# Side-chain requirements for a minibinder against a phytoplasma zinc finger protein

The site on the CHC2 zinc finger domain-containing protein of Candidatus Phytoplasma solani poses a problem of mixed chemistry. Its helices present leucine, isoleucine and valine alongside lysine, glutamate and neutral polar residues, so a binder has to cover nonpolar surface while leaving polar groups access to water or a partner.

Target sequence: MNQTLTREKIEYVKKNTPVLSLIQELLPNLQIKRKGKNYFSFCPFHSEKIASFCISVEKNIAVCMSYKVGGDSITILQKIKKD

Starting minibinder, 79 residues: MSKEEEKMFEIFSDYLRNGEVSESEAEEFARAYIIAAREAKRKGKKSALLKLFSLFINHILKPSLPPEVLKEYEKVVKQ

The predicted pose of the binder on its target:
Amino acid sequence: MNQTLTREKIEYVKKNTPVLSLIQELLPNLQIKRKGKNYFSFCPFHSEKIASFCISVEKNIAVCMSYKVGGDSITILQKIKKD
Amino acid sequence: MSKEEEKMFEIFSDYLRNGEVSESEAEEFARAYIIAAREAKRKGKKSALLKLFSLFINHILKPSLPPEVLKEYEKVVKQ
Repeated sequence: MNQTLTREKIEYVKKNTPVLSLIQELLPNLQIKRKGKNYFSFCPFHSEKIASFCISVEKNIAVCMSYKVGGDSITILQKIKKD
Repeated sequence: MSKEEEKMFEIFSDYLRNGEVSESEAEEFARAYIIAAREAKRKGKKSALLKLFSLFINHILKPSLPPEVLKEYEKVVKQ
């Protein structure tokens, strides 16, 4: 399979998998609060005193602003599974 | 994650790393999906993880699936 075509198919999979829903399903105990267009929680991947994990529904990504870990739905799935 | 979901994640991760999937891996994936999707339906659960995996089947694995497996998969996703 051509690597460029494979990459486009994976981007389609990422785009059509809502990262918020994935996080809510796989981390059901995570307390998530809506702030404007975005959702915030404590980072599930490290201990921290502030809620710096930002989930953007519009961009379909989630990133810890202080730890700088995160990304799209596939990246988030991989990170959750490692824990 | 169930053992079916773990199997699907392993195959998906190998695909992301290597860029290809064998016919036997595709069949294993689809059969695991059918089991997990039936269980989720029985429990009345919506699953973003299973949605991700169904998109992977639909757009990447289908050409590699035996006809009988594809038919069973399509029954499950129709519901």

Binder helix 1 lies against target T6, I10, I74, L77, Q78 and K81, while helix 3 mainly follows the target from K9 to E25. All structures and binding outcomes here are computed, and none has been checked by experiment. Each round mutates the reference, meaning the best design so far, and is compared with it. Mutations carry forward only when the variant becomes the reference.

## Round 1: F9Y

Binder F9, in helix 1, rests against target L77, Q78 and K81. With tyrosine here, the design is predicted to bind much more tightly and becomes the reference. Y9 keeps the same partners, so the contacts do not explain the gain. Its hydroxyl may suit the polar surroundings of Q78 and K81.

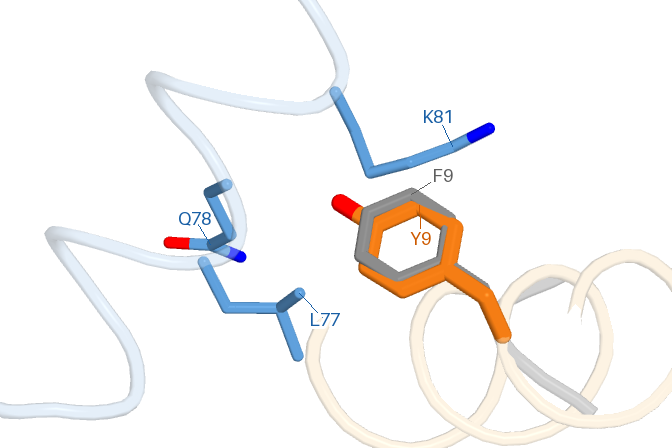
F9Y beside target L77, Q78 and K81, with the old side chain gray, the new one orange and target residues blue. In every panel, a dashed line is a polar contact in that particular model; some don't hold up in repeat predictions, and the text doesn't count them.

## Round 2: F12K

Lysine replaces binder F12, whose ring covers target I74. The variant is expected to be a much weaker binder. K12 only grazes target I74 and L77, although binder L16 gains contact with target I10. Exchanging a ring for a charge probably leaves this nonpolar patch poorly covered.

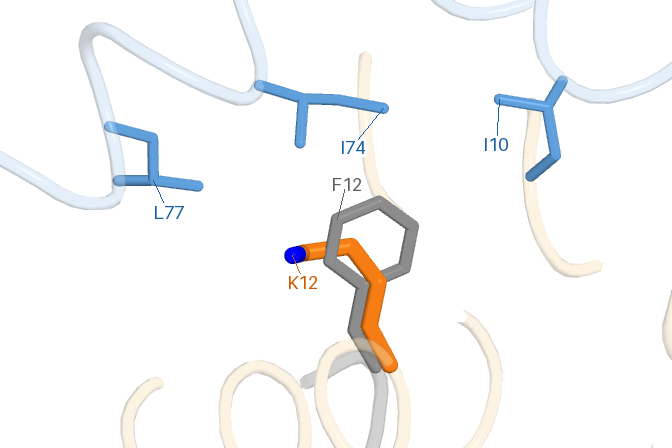
F12K with target I10, I74 and L77.

## Round 3: E6R

This mutation reverses the charge of binder E6, which forms a salt bridge from helix 1 to target K81. Predicted binding is weaker. R6 finds no lasting partner, consistent with an attraction giving way to repulsion between positive charges.

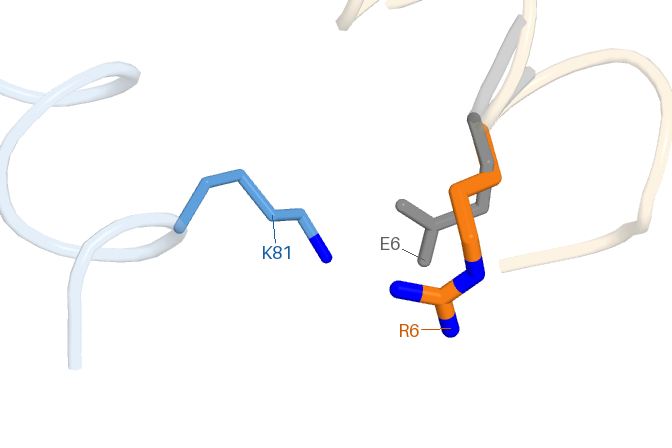
E6R with target K81.

## Round 4: L49K

Binder L49, in helix 3, sits against target L22 and L77, and its backbone hydrogen-bonds to target E25. The lysine variant is predicted to bind much more weakly. K49 keeps the backbone bond but trades both leucines for target L26. Lost hydrophobic packing likely outweighs any relief from binder E5 no longer lying near the like-charged E25.

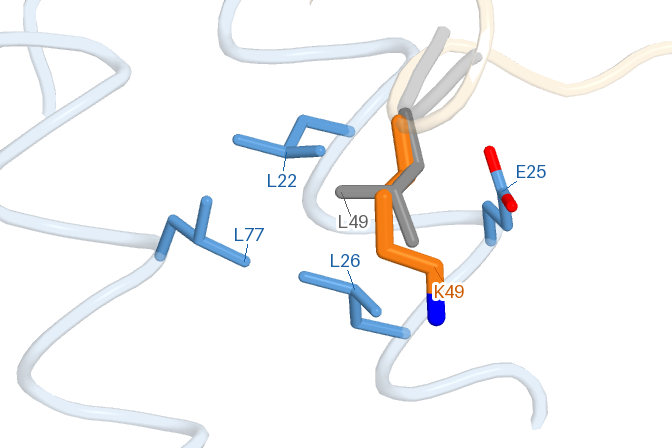
L49K with target L22, E25, L26 and L77.

## Round 5: L49N

The same binder leucine, next to target L22 and L77, becomes asparagine. A much weaker binder is expected. The variant cannot be placed reliably on the target, so its contacts are unknown. A short, polar amide is plausibly a poor match for these leucines.

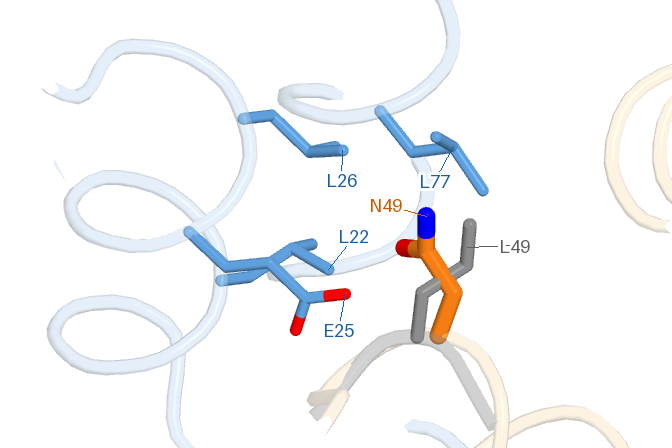
L49N laid onto the reference pose, with target L22, E25, L26 and L77.

## Round 6: H59W

Tryptophan replaces binder H59, a helix 3 residue that touches target Y12 and hydrogen-bonds through its backbone to target K9. The design is predicted to bind more weakly. W59 retains both interactions and adds packing against K9, so the contacts do not account for the loss. The bulky indole may be awkward to accommodate.

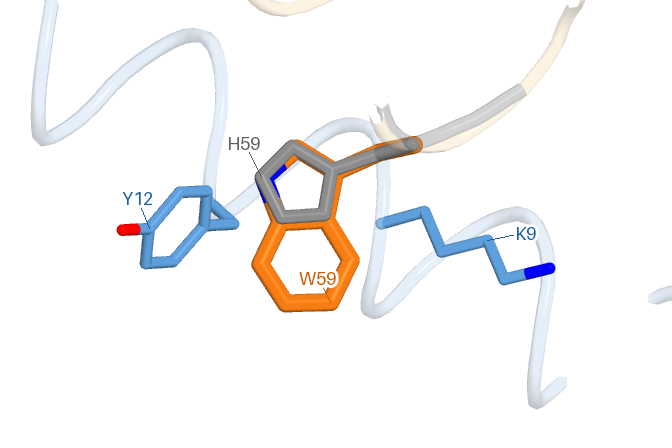
H59W with target K9 and Y12.

## Round 7: H59L

Leucine replaces the same histidine beside target K9 and Y12. This variant is expected to be a stronger binder, and the reference now carries F9Y+H59L. Like tryptophan, L59 keeps the earlier interactions and adds packing against K9. The difference may be fit, with a compact aliphatic group settling more easily against the tyrosine ring and the lysine's hydrocarbon stem.

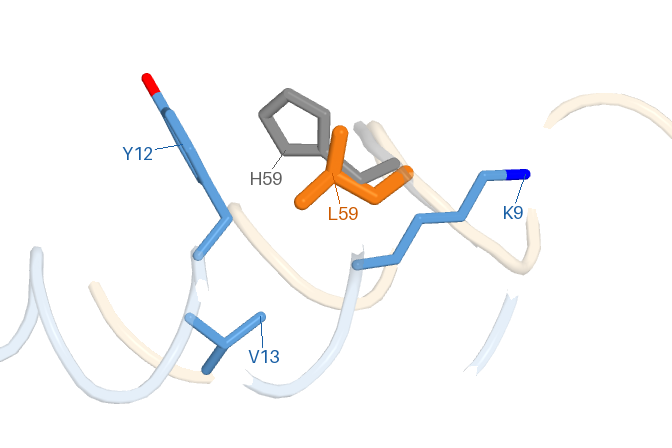
H59L with target K9, Y12 and V13.

## Round 8: L16Q

Binder L16, in helix 1, makes only glancing contact with target I10, I74 and Q78. With glutamine in its place, predicted binding is much weaker. Q16 still brushes I10 and I74, a change too small to explain the result. Leucine may help exclude water from these isoleucines or support the binder's own fold.

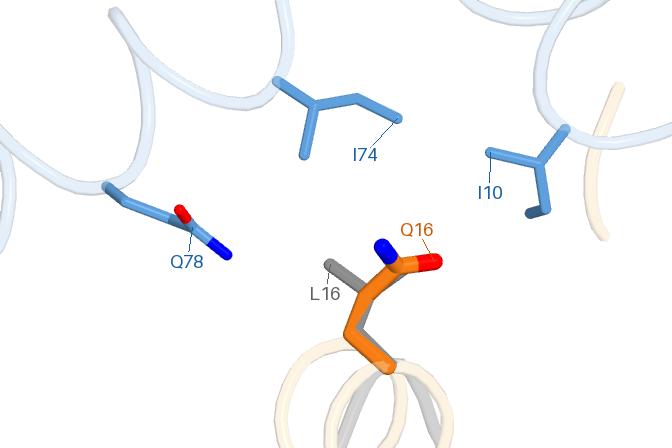
L16Q with target I10, I74 and Q78.

## Round 9: L52A

Alanine shortens binder L52, which reaches from helix 3 to target V13 and T17. The result is expected to be a weaker binder. A52 retains T17 but loses V13, while binder L16 gains contact with target I10. The truncation probably leaves a hydrophobic space unfilled.

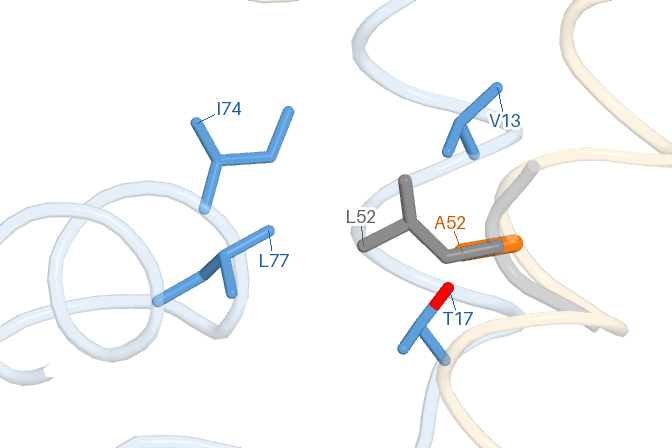
L52A with target V13, T17, I74 and L77.

## Round 10: L49Y

Tyrosine takes the place of binder L49 against target L22 and L77. The variant is predicted to bind more weakly. Y49 keeps those contacts and the backbone bond to target E25, adds target L26, and binder E5 is no longer near E25. These changes look favorable and leave the loss unexplained, although a rigid, hydroxyl-bearing ring may fit less well than leucine.

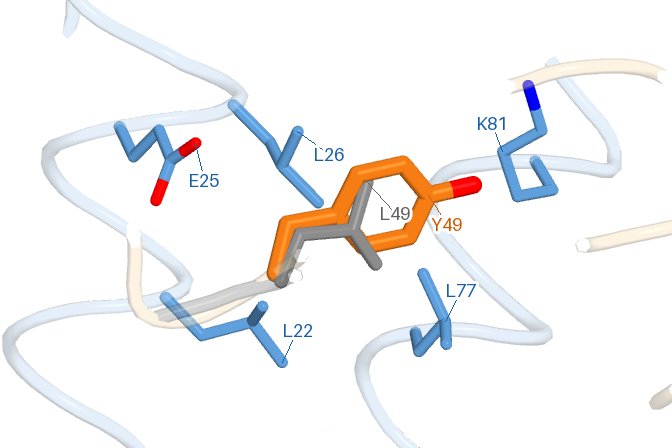
L49Y with target L22, E25, L26, L77 and K81.

## Round 11: F12A

This mutation removes the ring that binder F12 lays against target I74. Weaker binding is predicted. A12 has no consistent target contact, and binder K51 loses a hydrogen bond to the backbone of target N16, though binder L16 gains target I10. The milder penalty compared with F12K suggests that losing the ring is costly and that adding a charge costs more.

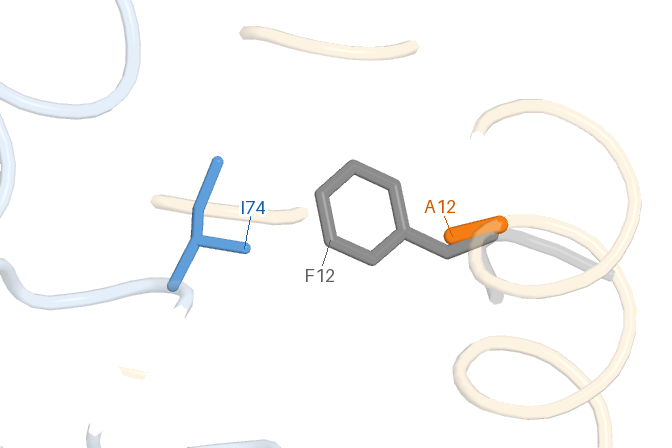
F12A with target I74.

## Round 12: Y15V

Valine replaces binder Y15, which contacts target T6 and I10 from helix 1. Predicted binding is essentially unchanged, and the reference stays. V15 meets target L5 instead, and binder G19 and V21 form backbone-to-backbone hydrogen bonds with target L5 and Q3, respectively. Binder L16 gains target I10, while binder L55 loses target Y12. These gains and losses may cancel.

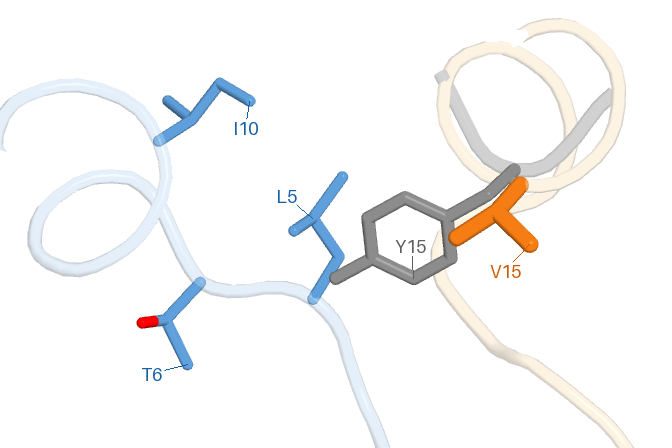
Y15V with target L5, T6 and I10.

## Round 13: L52K+L59F

Lysine replaces binder L52 at target V13 and T17, and phenylalanine replaces binder L59 at target K9 and Y12. The double mutant is expected to be a much weaker binder. Its bound arrangement is too uncertain to assign contacts. A charge beside V13 is a plausible cause, but neither mutation is isolated.

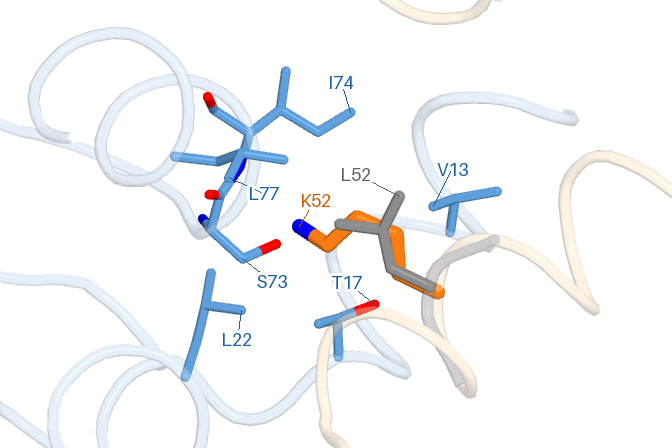
L52K laid onto the reference pose, with target V13, T17, L22, S73, I74 and L77.

## Round 14: A48V+L52A

Binder A48, in helix 3, nestles against target S21 and L22, with its backbone bonded to target E25. It becomes valine, while binder L52, at target V13 and T17, becomes alanine. The design is predicted to bind much more weakly.

V48 keeps alanine's contacts, and A52 again loses V13. Binder K51 and L55 both lose target N16, although binder E6 and L16 gain packing against target K81 and I10, respectively. The penalty exceeds that of L52A alone, suggesting that valine adds a cost in this combination, perhaps by shifting helix 3.

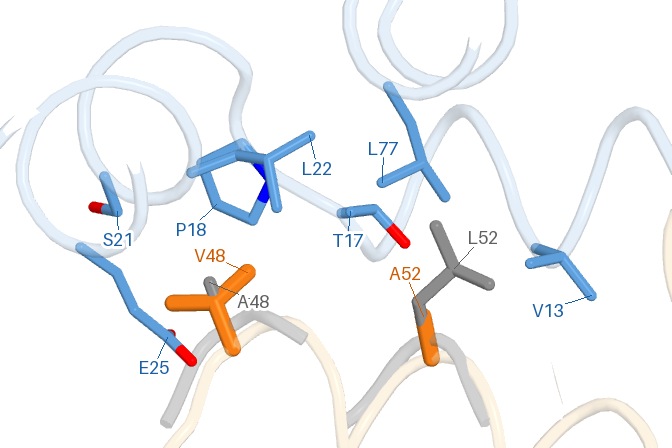
A48V+L52A with target V13, T17, P18, S21, L22, E25 and L77.

## Round 15: M1Q+S47H

Both mutations fall in binder loops, where M1 leans on target K81 and S47 hydrogen-bonds to target E25. A weaker binder is expected. Q1 only skims K81, and H47 touches E25 without the hydrogen bond. Binder E6 loses its salt bridge to K81, binder L55 loses target Y12, and binder E5 is no longer close to E25. The lost polar interactions may matter, but the cost cannot be assigned to either mutation.

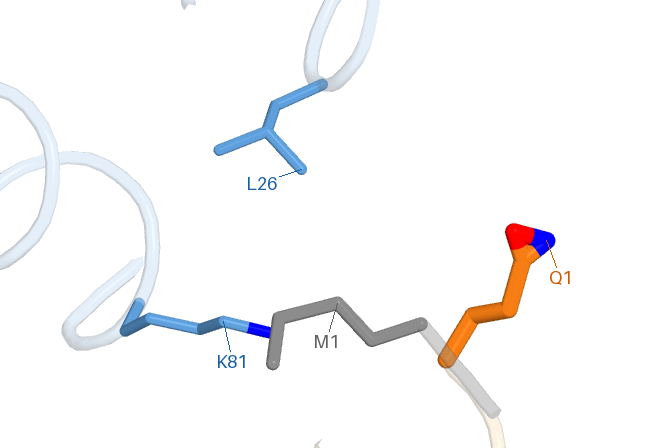
M1Q with target L26 and K81.

## Round 16: A48L

Leucine enlarges binder A48 beside target S21, L22 and E25. The variant is predicted to bind much more weakly. No dependable bound structure emerges, so crowding is only an inference: helix 3 may run too close to the target here to admit leucine.

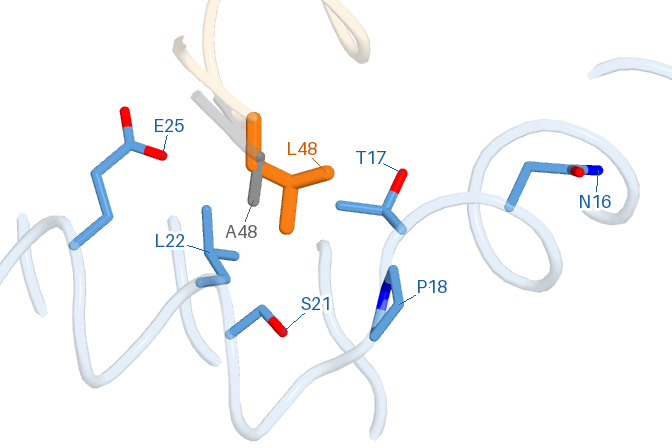
A48L with target N16, T17, P18, S21, L22 and E25.

## Round 17: A48E+I60Q

Glutamate replaces binder A48 near target S21, L22 and E25, and glutamine replaces binder I60, which in the starting design contacts target K9 and I10. Much weaker binding is predicted. E48 keeps alanine's contacts and adds target P18, while Q60 exchanges packing for a hydrogen bond to K9. Binder L49 and L55 lose target L22 and Y12, respectively, and binder L16 gains target I10. Negative charge near E25, lost nonpolar contact at position 60, or both could be responsible.

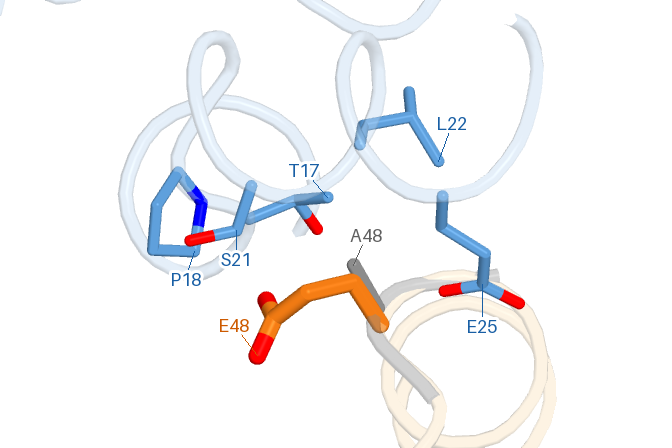
A48E with target T17, P18, S21, L22 and E25.

## Round 18: Y15F+A48T

Binder Y15, against target T6 and I10, loses its hydroxyl, and binder A48, against target S21 and L22, becomes threonine. The design is predicted to bind more tightly and becomes the reference. Both positions keep their partners, including the backbone bond to target E25, so the contacts offer no explanation. Phenylalanine may better suit I10, or threonine's hydroxyl may suit the polar edge near S21, but neither mutation can be credited separately.

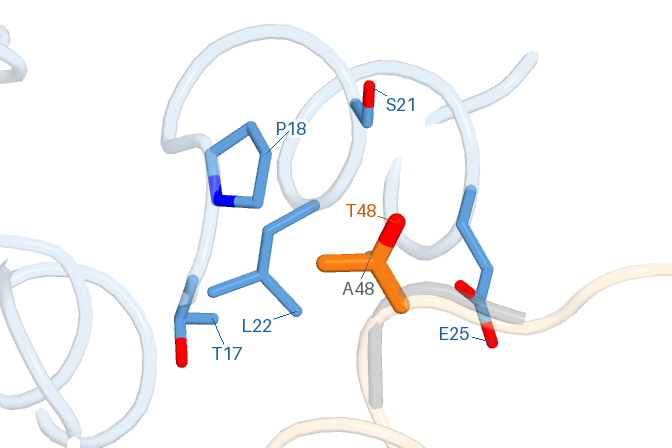
A48T with target T17, P18, S21, L22 and E25.

## The final design

The best design carries F9Y+Y15F+A48T+H59L. Its interface is modeled with confidence, and it is expected to be a much stronger binder than the starting design.

Final sequence: MSKEEEKMYEIFSDFLRNGEVSESEAEEFARAYIIAAREAKRKGKKSTLLKLFSLFINLILKPSLPPEVLKEYEKVVKQ

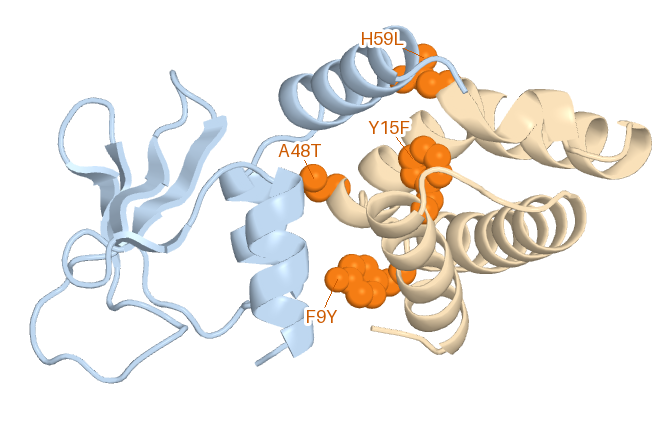
The final complex, with the target pale blue, the binder pale orange and side chains that differ from the start as orange spheres.

## What this target wants from a binder

On binder helix 1, the predictions favor tyrosine at position 9 against target L77, Q78 and K81, phenylalanine at 12 over target I74, and glutamate at 6 paired with K81. Leucine is preferred to glutamine at 16 despite its light contacts. Position 15 is more permissive, accepting tyrosine, valine or, alongside A48T, phenylalanine.

On helix 3, they favor leucine at 49 against target L22 and L77, at 52 against target V13 and T17, and at 59 against target K9 and Y12. Position 48 appears to suit a small residue, alanine or threonine, with the backbone at 48 and 49 hydrogen-bonded to target E25. Binder M1, S47 and I60 are reasonable to retain, although their evidence comes only from paired mutations.

The predictions disfavor charged or polar replacements at binder positions 12, 16 and 49, positive charge at 6, and truncation at 12 or 52. They also disfavor excess bulk, whether leucine at 48, tyrosine at 49 or tryptophan at 59, even where the larger side chain touches more of the target.